User: The target is protein-ADP-ribose hydrolase from Actinomycetes.

Target sequence: MDGDGGDPGRCLQIVLAELERDGTAAVLSRSLQHLSGDLGKDRELLRALLTIRGPRALSGPAEAALDLLLEAERADRTVVAPATLPRTHGRVVIWRGDTTLLGADAVVNAANDRMLGCFIPFHRCIDNAIHSAAGPRLRRDCDQLMRLQRQAIGLPTEPTGRAKATRGYHLPARYVIHTVGPIVHHTLTAAQREALASCYRSCLDLAARLPSVRSIGICAISTGVFGFPRDAAARIAVATVDTWLAEHPGRLDQIVLNPFTSEDEVDYRNAAADHRWEHA

Starting binder sequence: MKKEEKELKEFFLENIEKVLDAEDPLPIIEQFIFVLEELEKNPLVKKKMKILIAALKDLLRKLASSPDYKKKAKKYKKEIRKLIKKVVKYLEKN

Predicted starting complex, target first:
């Protein structure tokens, strides 16, 4: 019965059975005894269950089955190599696309200050997309980092403008760099502008300390539910990235500014067109 | 021993082996270095402790930058463990 660990339907069954046994399914008021048999519906259920699940380990067999499922799913998708993308200027690329398919050495996640991902099933955000594609070991690594700083310095949340690295697991990227952008409720302040610039600097400084990282993809930070005005955010991203590259002429082959929406892409391209570039 | 110093002692004792045994240790090393930098900035941390922290931070940076980490890592890991024993001993004394 367990002779074909590569069968996606079988792997899905193994993991869903684990999530029934460990009580995760009960949180969504679901009984897995009535699985639909529709592979697409059951796969979406798995995503929802993993989204709400805390950073607990899976059993060895469930972990192995999930790893096989996620690797098979990635193998069916086309990974985008940053080196093949048209350059906007020097080492800067603007590319609208799915961050989870970007073959950069590192990708940036726009995180909340708990650093554990999004827990809202099917919420359309980069944080959920990255955690779902990487798999639940990403959340466990994030939990480990936050436990260390809470234990050592009493800091239970991540300050705005800072960044932390984790392994990428089932992403094409080797690392994920998580950053917490400013939340804008009212008029955008100078402090909030500086906090956003700090996100870019912190992510790039951290990437530069990871020897295998020569390319990085950076999603829009703070422009979704965090409320940062898109045009201002794009201009800060372009200016901060350019200044950093001018200060580090031999580090990183490409920085991919990676908007998700066509509106964000337009804002990035306008910012780049208006910008006076410092780096070559 | 003050509560903060007891917690710091436990931090070093409980977590260093997780850093040294990790399959890809660079993310966890960067987090450890961040914590040490924040401790260096804390005015309540004594000067002798800051000297030990700076030395530990230097060894972690050397470990993280080693291109042949398995060959050189054994030496750096030994020195890191030795320095952590000094850190723990200092915390117990004070």
């Amino acid at each position: 019965m367990d002779g074909d660990g590569g069968d996606p339907g079988r792997c899905l069954q193994i993991v869903l059975a684990e999530l029934e046994r460990d009580g995760t399914a009960a949180v969504l008021s679901r009984s897995l005894q009535h699985l639909s048999g529709d592979l697409g519906k059951d796969r979406e259920l798995l995503r929802a269950l993993l989204t709400i699940r805390g950073p607990r380990a899976l059993s060895g067999p469930a972990e192995a089955a999930l790893d096989l499922l996620l690797e098979a799913e990635r193998a069916d998708r086309t990974v985008v190599a940053p080196a093949t993308l048209p350059r906007t200027h020097g080492r800067v690329v603007i590319w609208r696309g799915d961050t989870t398919l970007l073959g950069a050495d590192a990708v940036v996640n726009a995180a909340n200050d708990r650093m554990l991902g999004c827990f809202i099933p099917f919420h359309r955000c980069i944080d959920n997309a990255i955690h779902s594609a990487a798999g639940p070991r990403l959340r466990r690594d994030c939990d480990q980092l936050m436990r260390l700083q809470r234990q050592a310095i009493g800091l239970p949340t991540e300050p705005t403008g800072r960044a932390k690295a984790t392994r990428g697991y089932h992403l094409p990227a080797r690392y994920v760099i998580h950053t917490v952008g400013p939340i804008v409720h009212h008029t955008l302040t100078a402090a909030q502008r500086e906090a956003l610039a700090s996100c870019y600097r912190s992510c790039l400084d951290l990437a530069a300390r990871l020897p295998s990282v020569r390319s990085i993809g950076i999603c829009a930070i703070s422009t979704g539910v965090f409320g940062f005005p898109r045009d201002a955010a794009a201009r800060i991203a372009v200016a901060t990235v350019d200044t950093w590259l001018a200060e580090h002429p031999g580090r990183l082959d490409q920085i991919v500014l990676n908007p998700f929406t066509s509106e964000d892409e337009v804002d990035y391209r306008n910012a780049a067109a208006d910008h006076r570039w410092e780096h070559a | 021993m003050k509560k903060e110093e007891k917690e710091l002692k436990e931090f070093f004792l409980e977590n260093i082996e997780k850093v040294l045994d990790a399959e890809d240790p660079l993310p966890i090393i960067e987090q450890f270095i961040f914590v040490l930098e924040e401790l260096e900035k804390n005015p309540l941390v004594k000067k002798k402790m800051k000297i030990l922290i700076a030395a530990l931070k230097d060894l972690l940076r050397k470990l993280a930058s080693s291109p042949d980490y398995k060959k050189k890592a054994k030496k750096y890991k030994k020195e890191i463990r030795k320095l952590i024993k000094k850190v723990v001993k200092y915390l117990e004394k004070n």

Every structure and binding outcome here is computed rather than measured.

The first mutant is L26Y+P27Y. Binder L26 rests on target L210, and P27 on target A165, T166 and Y175. What happens?

Reply: Computed binding goes up, making this the running best. Y26 lies against target P211. Y27 keeps the proline's partners, reaches target L145, and hydrogen-bonds to D141 and R167. Larger rings with polar tips probably cover more surface, though neither swap can claim the credit alone.

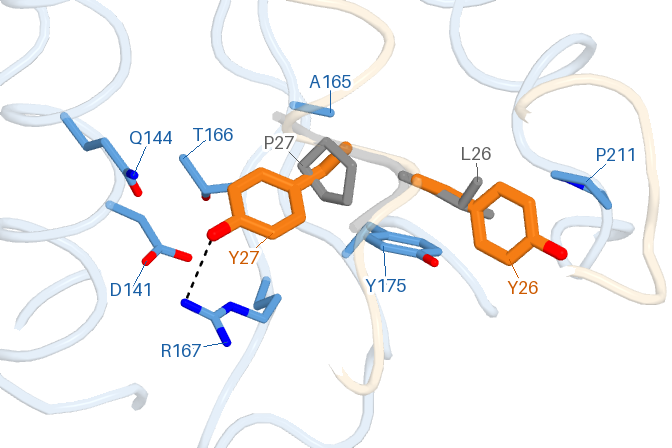
L26Y+P27Y near target D141, R167, Y175 and P211, with old side chains gray, new ones orange and target residues blue. The close-ups each come from a single predicted structure, whose polar contacts are dashed; the discussion ignores those that don't recur across predictions.

User: What about E7Y+I28L+V35Y? In the binder's first helix, E7 touches target Q151. In its second, I28 meets target Q144 and L148, and V35 meets Q149 and A152.

Reply: This is expected to hurt badly, so the running best stands. No reliable bound arrangement emerges. Tyrosine may be too bulky for the valine's space, but any of the swaps could be responsible.

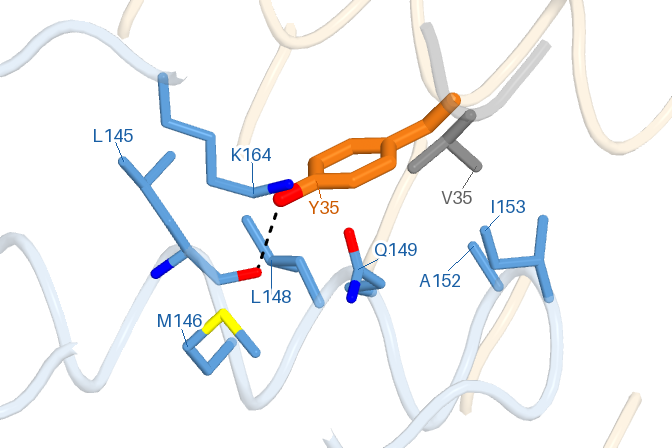
V35Y among target L148, Q149, A152 and I153.

User: And F11V+Y27M? Binder F11 covers target L148 and A152, while Y27 has those hydrogen bonds to D141 and R167.

Reply: The pair is predicted to diminish binding and is dropped. V11 touches target Q151 instead. M27 still reaches target D141, L145 and T166, but forms neither hydrogen bond. Losing both aromatic rings plausibly leaves a looser fit.

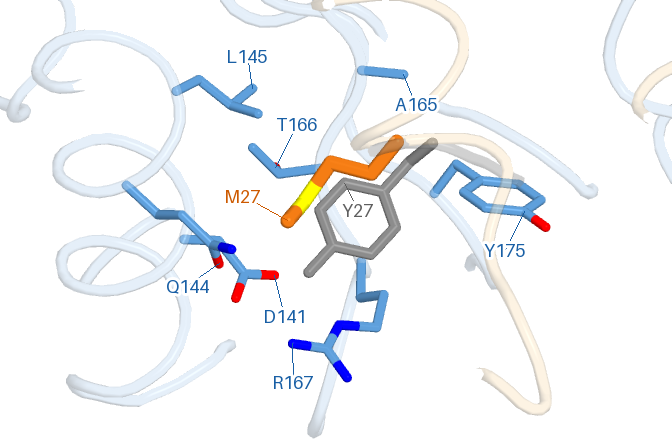
Y27M beside target D141, L145, T166 and R167.

User: Next is F11G+Q31I. Binder F11 and Q31 both lean on target L148, and Q31 hydrogen-bonds to target Q149, K164 and the backbone of L145.

Reply: Computed binding goes down sharply, and neither swap is kept. There is no dependable complex to inspect. Glycine removes a nonpolar side chain and may loosen the helix, while isoleucine cannot replace glutamine's hydrogen bonds, so both are suspects.

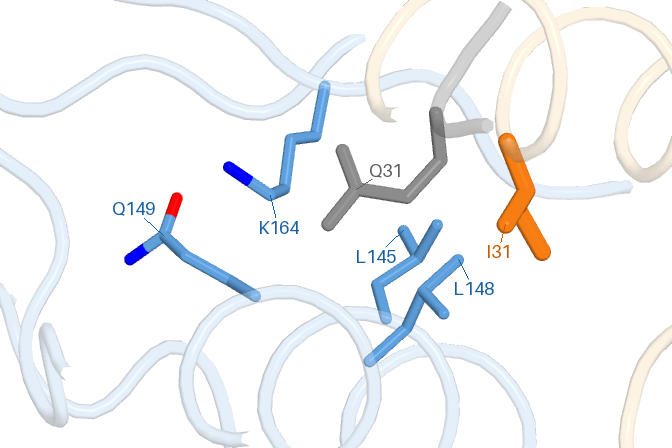
Q31I with target L145, L148, Q149 and K164.

User: How does Y27P+E30I fare? Binder Y27 spans the target patch from D141 to Y175. E30 lies on target L206 and forms a salt bridge with R209.

Reply: Computed binding is about level, so the running best stays. P27 returns to target A165, T166 and Y175. I30 gives up the salt bridge but touches target L206, R209 and L210. Added nonpolar contact may offset the lost polar bonds, or neither change may matter much.

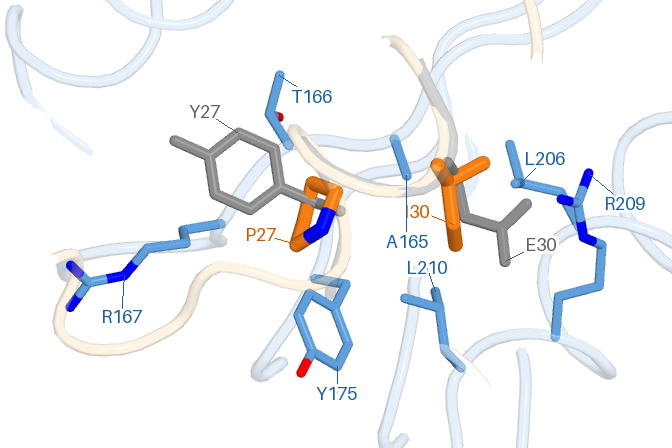
Y27P+E30I near target T166, Y175, L206, R209 and L210.

User: Consider F11M+F34Q+L39I. Binder F11 sits on target L148 and A152, F34 on Q149, I153 and R162, and L39 on I153.

Reply: That mutant is predicted to diminish binding greatly and is set aside. M11 meets target R147, L148 and Q151, and I39 stays on I153. Q34 hydrogen-bonds to target K164 and the backbone of A163, while binder Y27 and I28 lose some packing. The new bonds apparently fail to repay the loss of the phenylalanines.

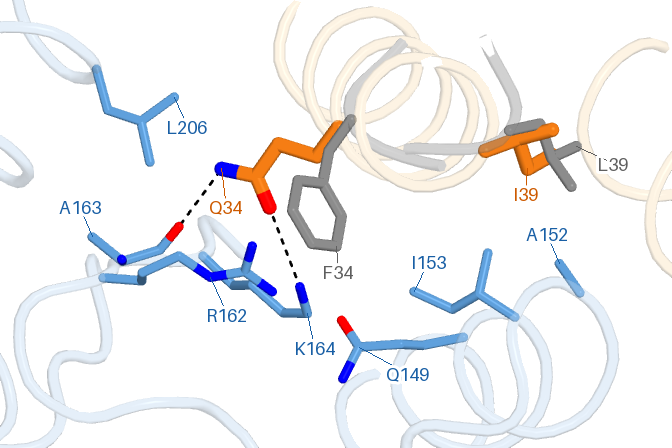
F34Q+L39I with target I153, R162, A163 and K164.

User: What does N15T+V35S do? Binder N15 touches target L148 and hydrogen-bonds to Q151, and V35 sits against Q149 and A152.

Reply: It is expected to hurt severely, leaving the running best in place. The binder cannot be placed with confidence. Threonine may fall short of target Q151, and serine puts a small polar group where a nonpolar one seems to belong.

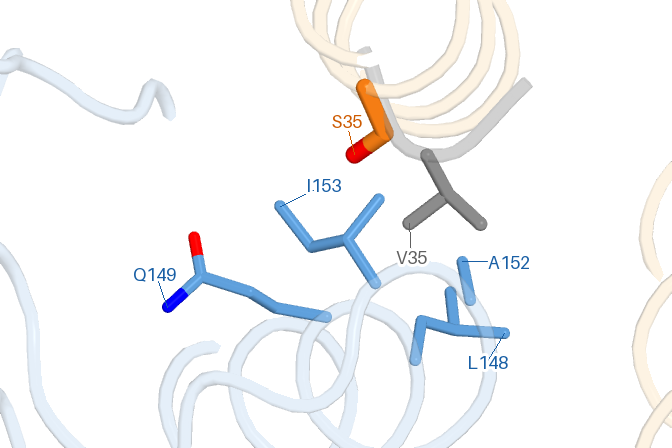
V35S beside target L148, Q149, A152 and I153.

User: Then Y26K+Y27P? Binder Y26 rests on target P211, and Y27 bonds to D141 and R167.

Reply: Computed binding goes down steeply, with no trustworthy pose, and the mutant is discarded. Since P27 is tolerated alongside E30I, suspicion falls on K26. It removes a ring and brings positive charge near target R209, although this pair doesn't isolate that effect.

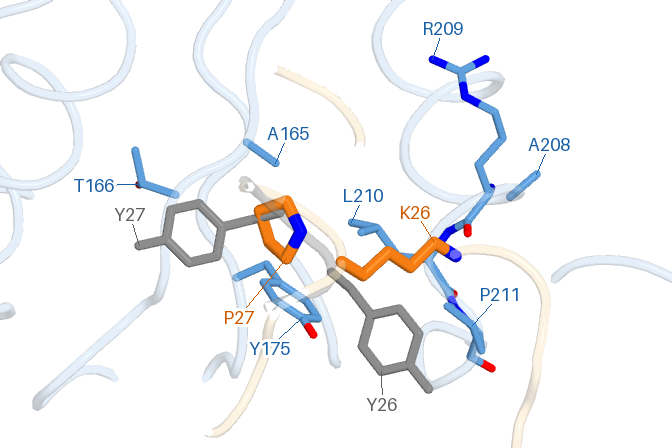
Y26K+Y27P overlaid on the running best's pose, near target Y175, R209, L210 and P211.

User: How about F11L+D24Y? Binder F11 covers target L148 and A152. D24, in the loop between the first two helices, forms a salt bridge with target R174 and a hydrogen bond with Y175.

Reply: These swaps are expected to hurt a great deal and aren't carried forward. The modelled complex is too uncertain to give contacts. Tyrosine lacks the charge that pairs with target R174, which may contribute, as may leucine's smaller surface.

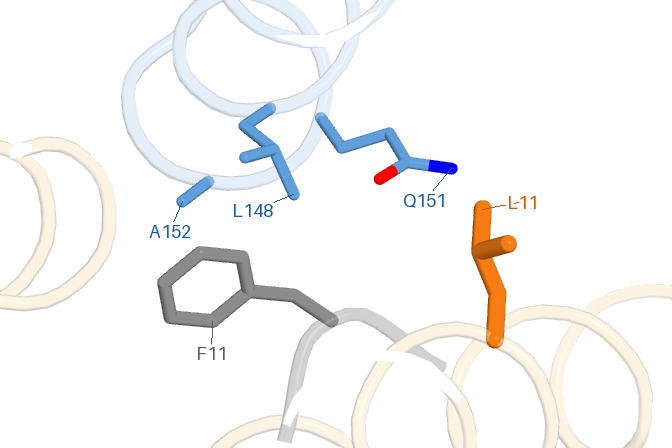
F11L overlaid on the running best's pose, beside target L148, Q151 and A152.

User: And E30Y+L39F? Binder E30 contacts target L206 and R209, and L39 contacts I153.

Reply: They are predicted to diminish binding heavily, so the running best holds. No convincing placement appears. Losing the salt bridge seems insufficient as an explanation, because the E30I mutant loses it too. Crowding by either new ring is a plausible cause.

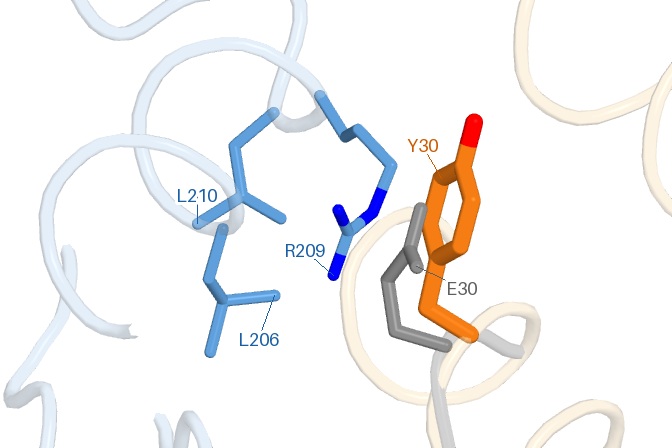
E30Y overlaid on the running best's pose, with target L206, R209 and L210.

User: What happens with E10K+Y27P+I28W? Binder E10 only grazes target Q151, Y27 bonds to D141 and R167, and I28 lies on Q144 and L148.

Reply: The combination is predicted to boost binding and becomes the running best. W28 spreads across target D141, Q144, L145 and L148, taking over some surface that Y27 vacates. P27 resumes its original contacts, K10 stays marginal, and binder E23 regains a salt bridge with target R167. The broad tryptophan ring looks like the main contributor, though it isn't tested alone.

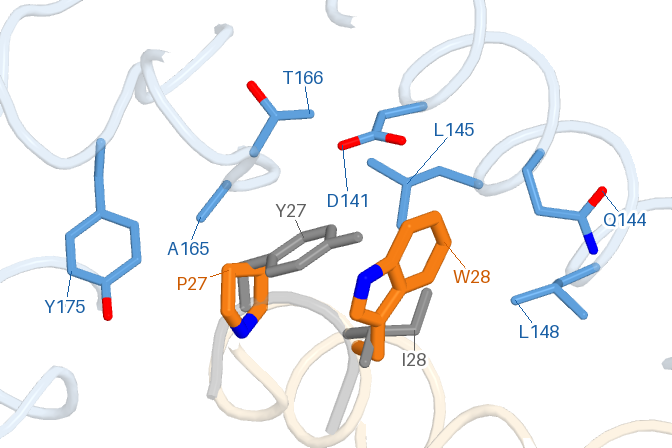
Y27P+I28W against target D141, Q144, L145, L148 and Y175.

User: Next comes F34L+V35L. Binder F34 now touches target Q149, L155 and R162, and V35 touches Q149 and A152.

Reply: This is expected to help, and both swaps join the running best. L35 keeps the valine's partners and adds target L148 and I153. L34 merely brushes target A163 and K164, and binder Q31 loses its hydrogen bond to Q149. L35 probably fills its nonpolar niche well enough to outweigh those losses.

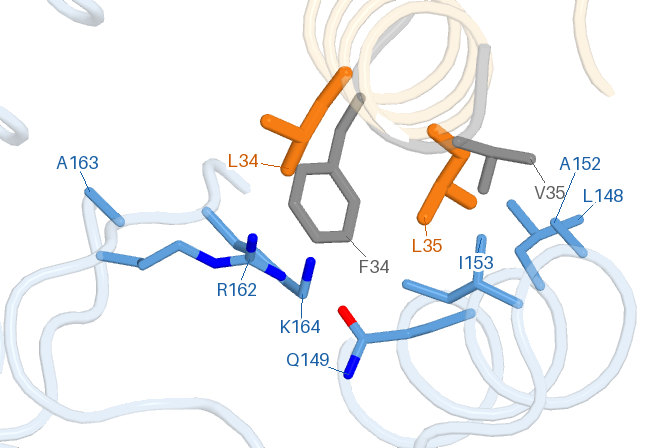
F34L+V35L among target L148, Q149, A152, I153 and R162.

User: What of E30D+L34F? Binder E30 meets target L206 and R209, while L34 hardly reaches A163 and K164.

Reply: Predicted binding is essentially unchanged, and the running best is retained. D30 preserves the salt bridge to target R209 and the contact with L206, and F34 rests on R162. This suggests that binder position 34 accepts either nonpolar residue, and that the previous gain owes more to L35.

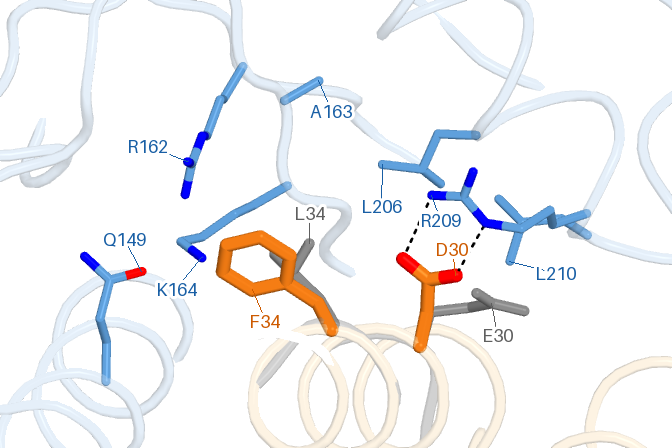
E30D+L34F near target R162, L206 and R209.

User: And F11H+P27L+L35M? Binder F11 contacts target L148, Q151 and A152. P27 contacts target A165, T166 and Y175, and L35 contacts L148, Q149, A152 and I153.

Reply: Computed binding goes down by a wide margin, and the mutant is rejected. The binder shifts, with its F12 taking over the patch that H11 now scarcely reaches. M35 loses target A152 and I153, although L27 adds R167 and L210. A poorer fit along that target helix is a likely cause, but the swaps can't be separated.

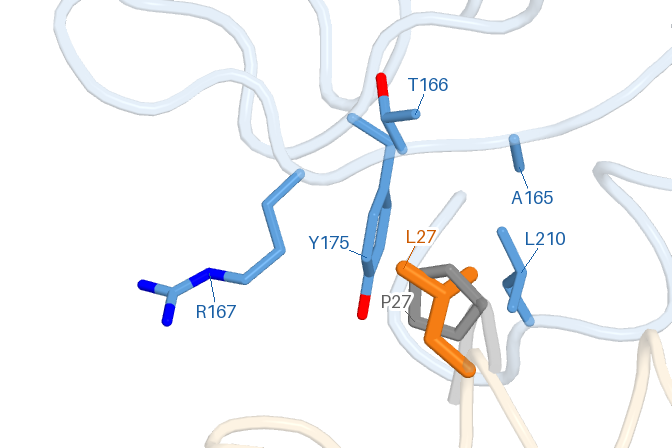
P27L with target A165, T166, R167, Y175 and L210.

User: Which design is best overall?

Reply: It is the one carrying E10K+L26Y+I28W+F34L+V35L, which together are predicted to boost binding greatly over the start.

Final binder sequence: MKKEEKELKKFFLENIEKVLDAEDPYPWIEQFILLLEELEKNPLVKKKMKILIAALKDLLRKLASSPDYKKKAKKYKKEIRKLIKKVVKYLEKN

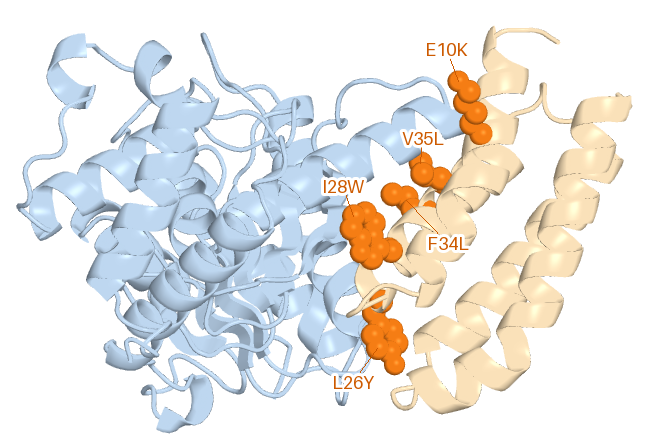
The whole final complex, with the target pale blue, the binder pale orange and side chains that differ from the start as orange spheres.

User: What does this target want from a binder?

Reply: The predictions favor nonpolar coverage of the target helix from D141 to I153: phenylalanine at binder position 11, a broad ring at 28, and leucines at 35 and 39. Nearby, binder Y26 covers target P211, and compact P27 works beside W28.

They also favor keeping the polar partners. Binder N15 and Q31 supply hydrogen bonds, while acidic E23, D24, E30 and E38 pair with target R167, R174, R209 and R162, respectively. Binder positions 30 and 34 show some latitude.

Because the swaps come in groups, the warnings are tentative. The predictions argue against replacing binder F11, removing the polar groups of D24 or Q31, and placing lysine at 26, glutamine at 34, rings at 30 and 39 together, or serine, tyrosine or methionine at 35.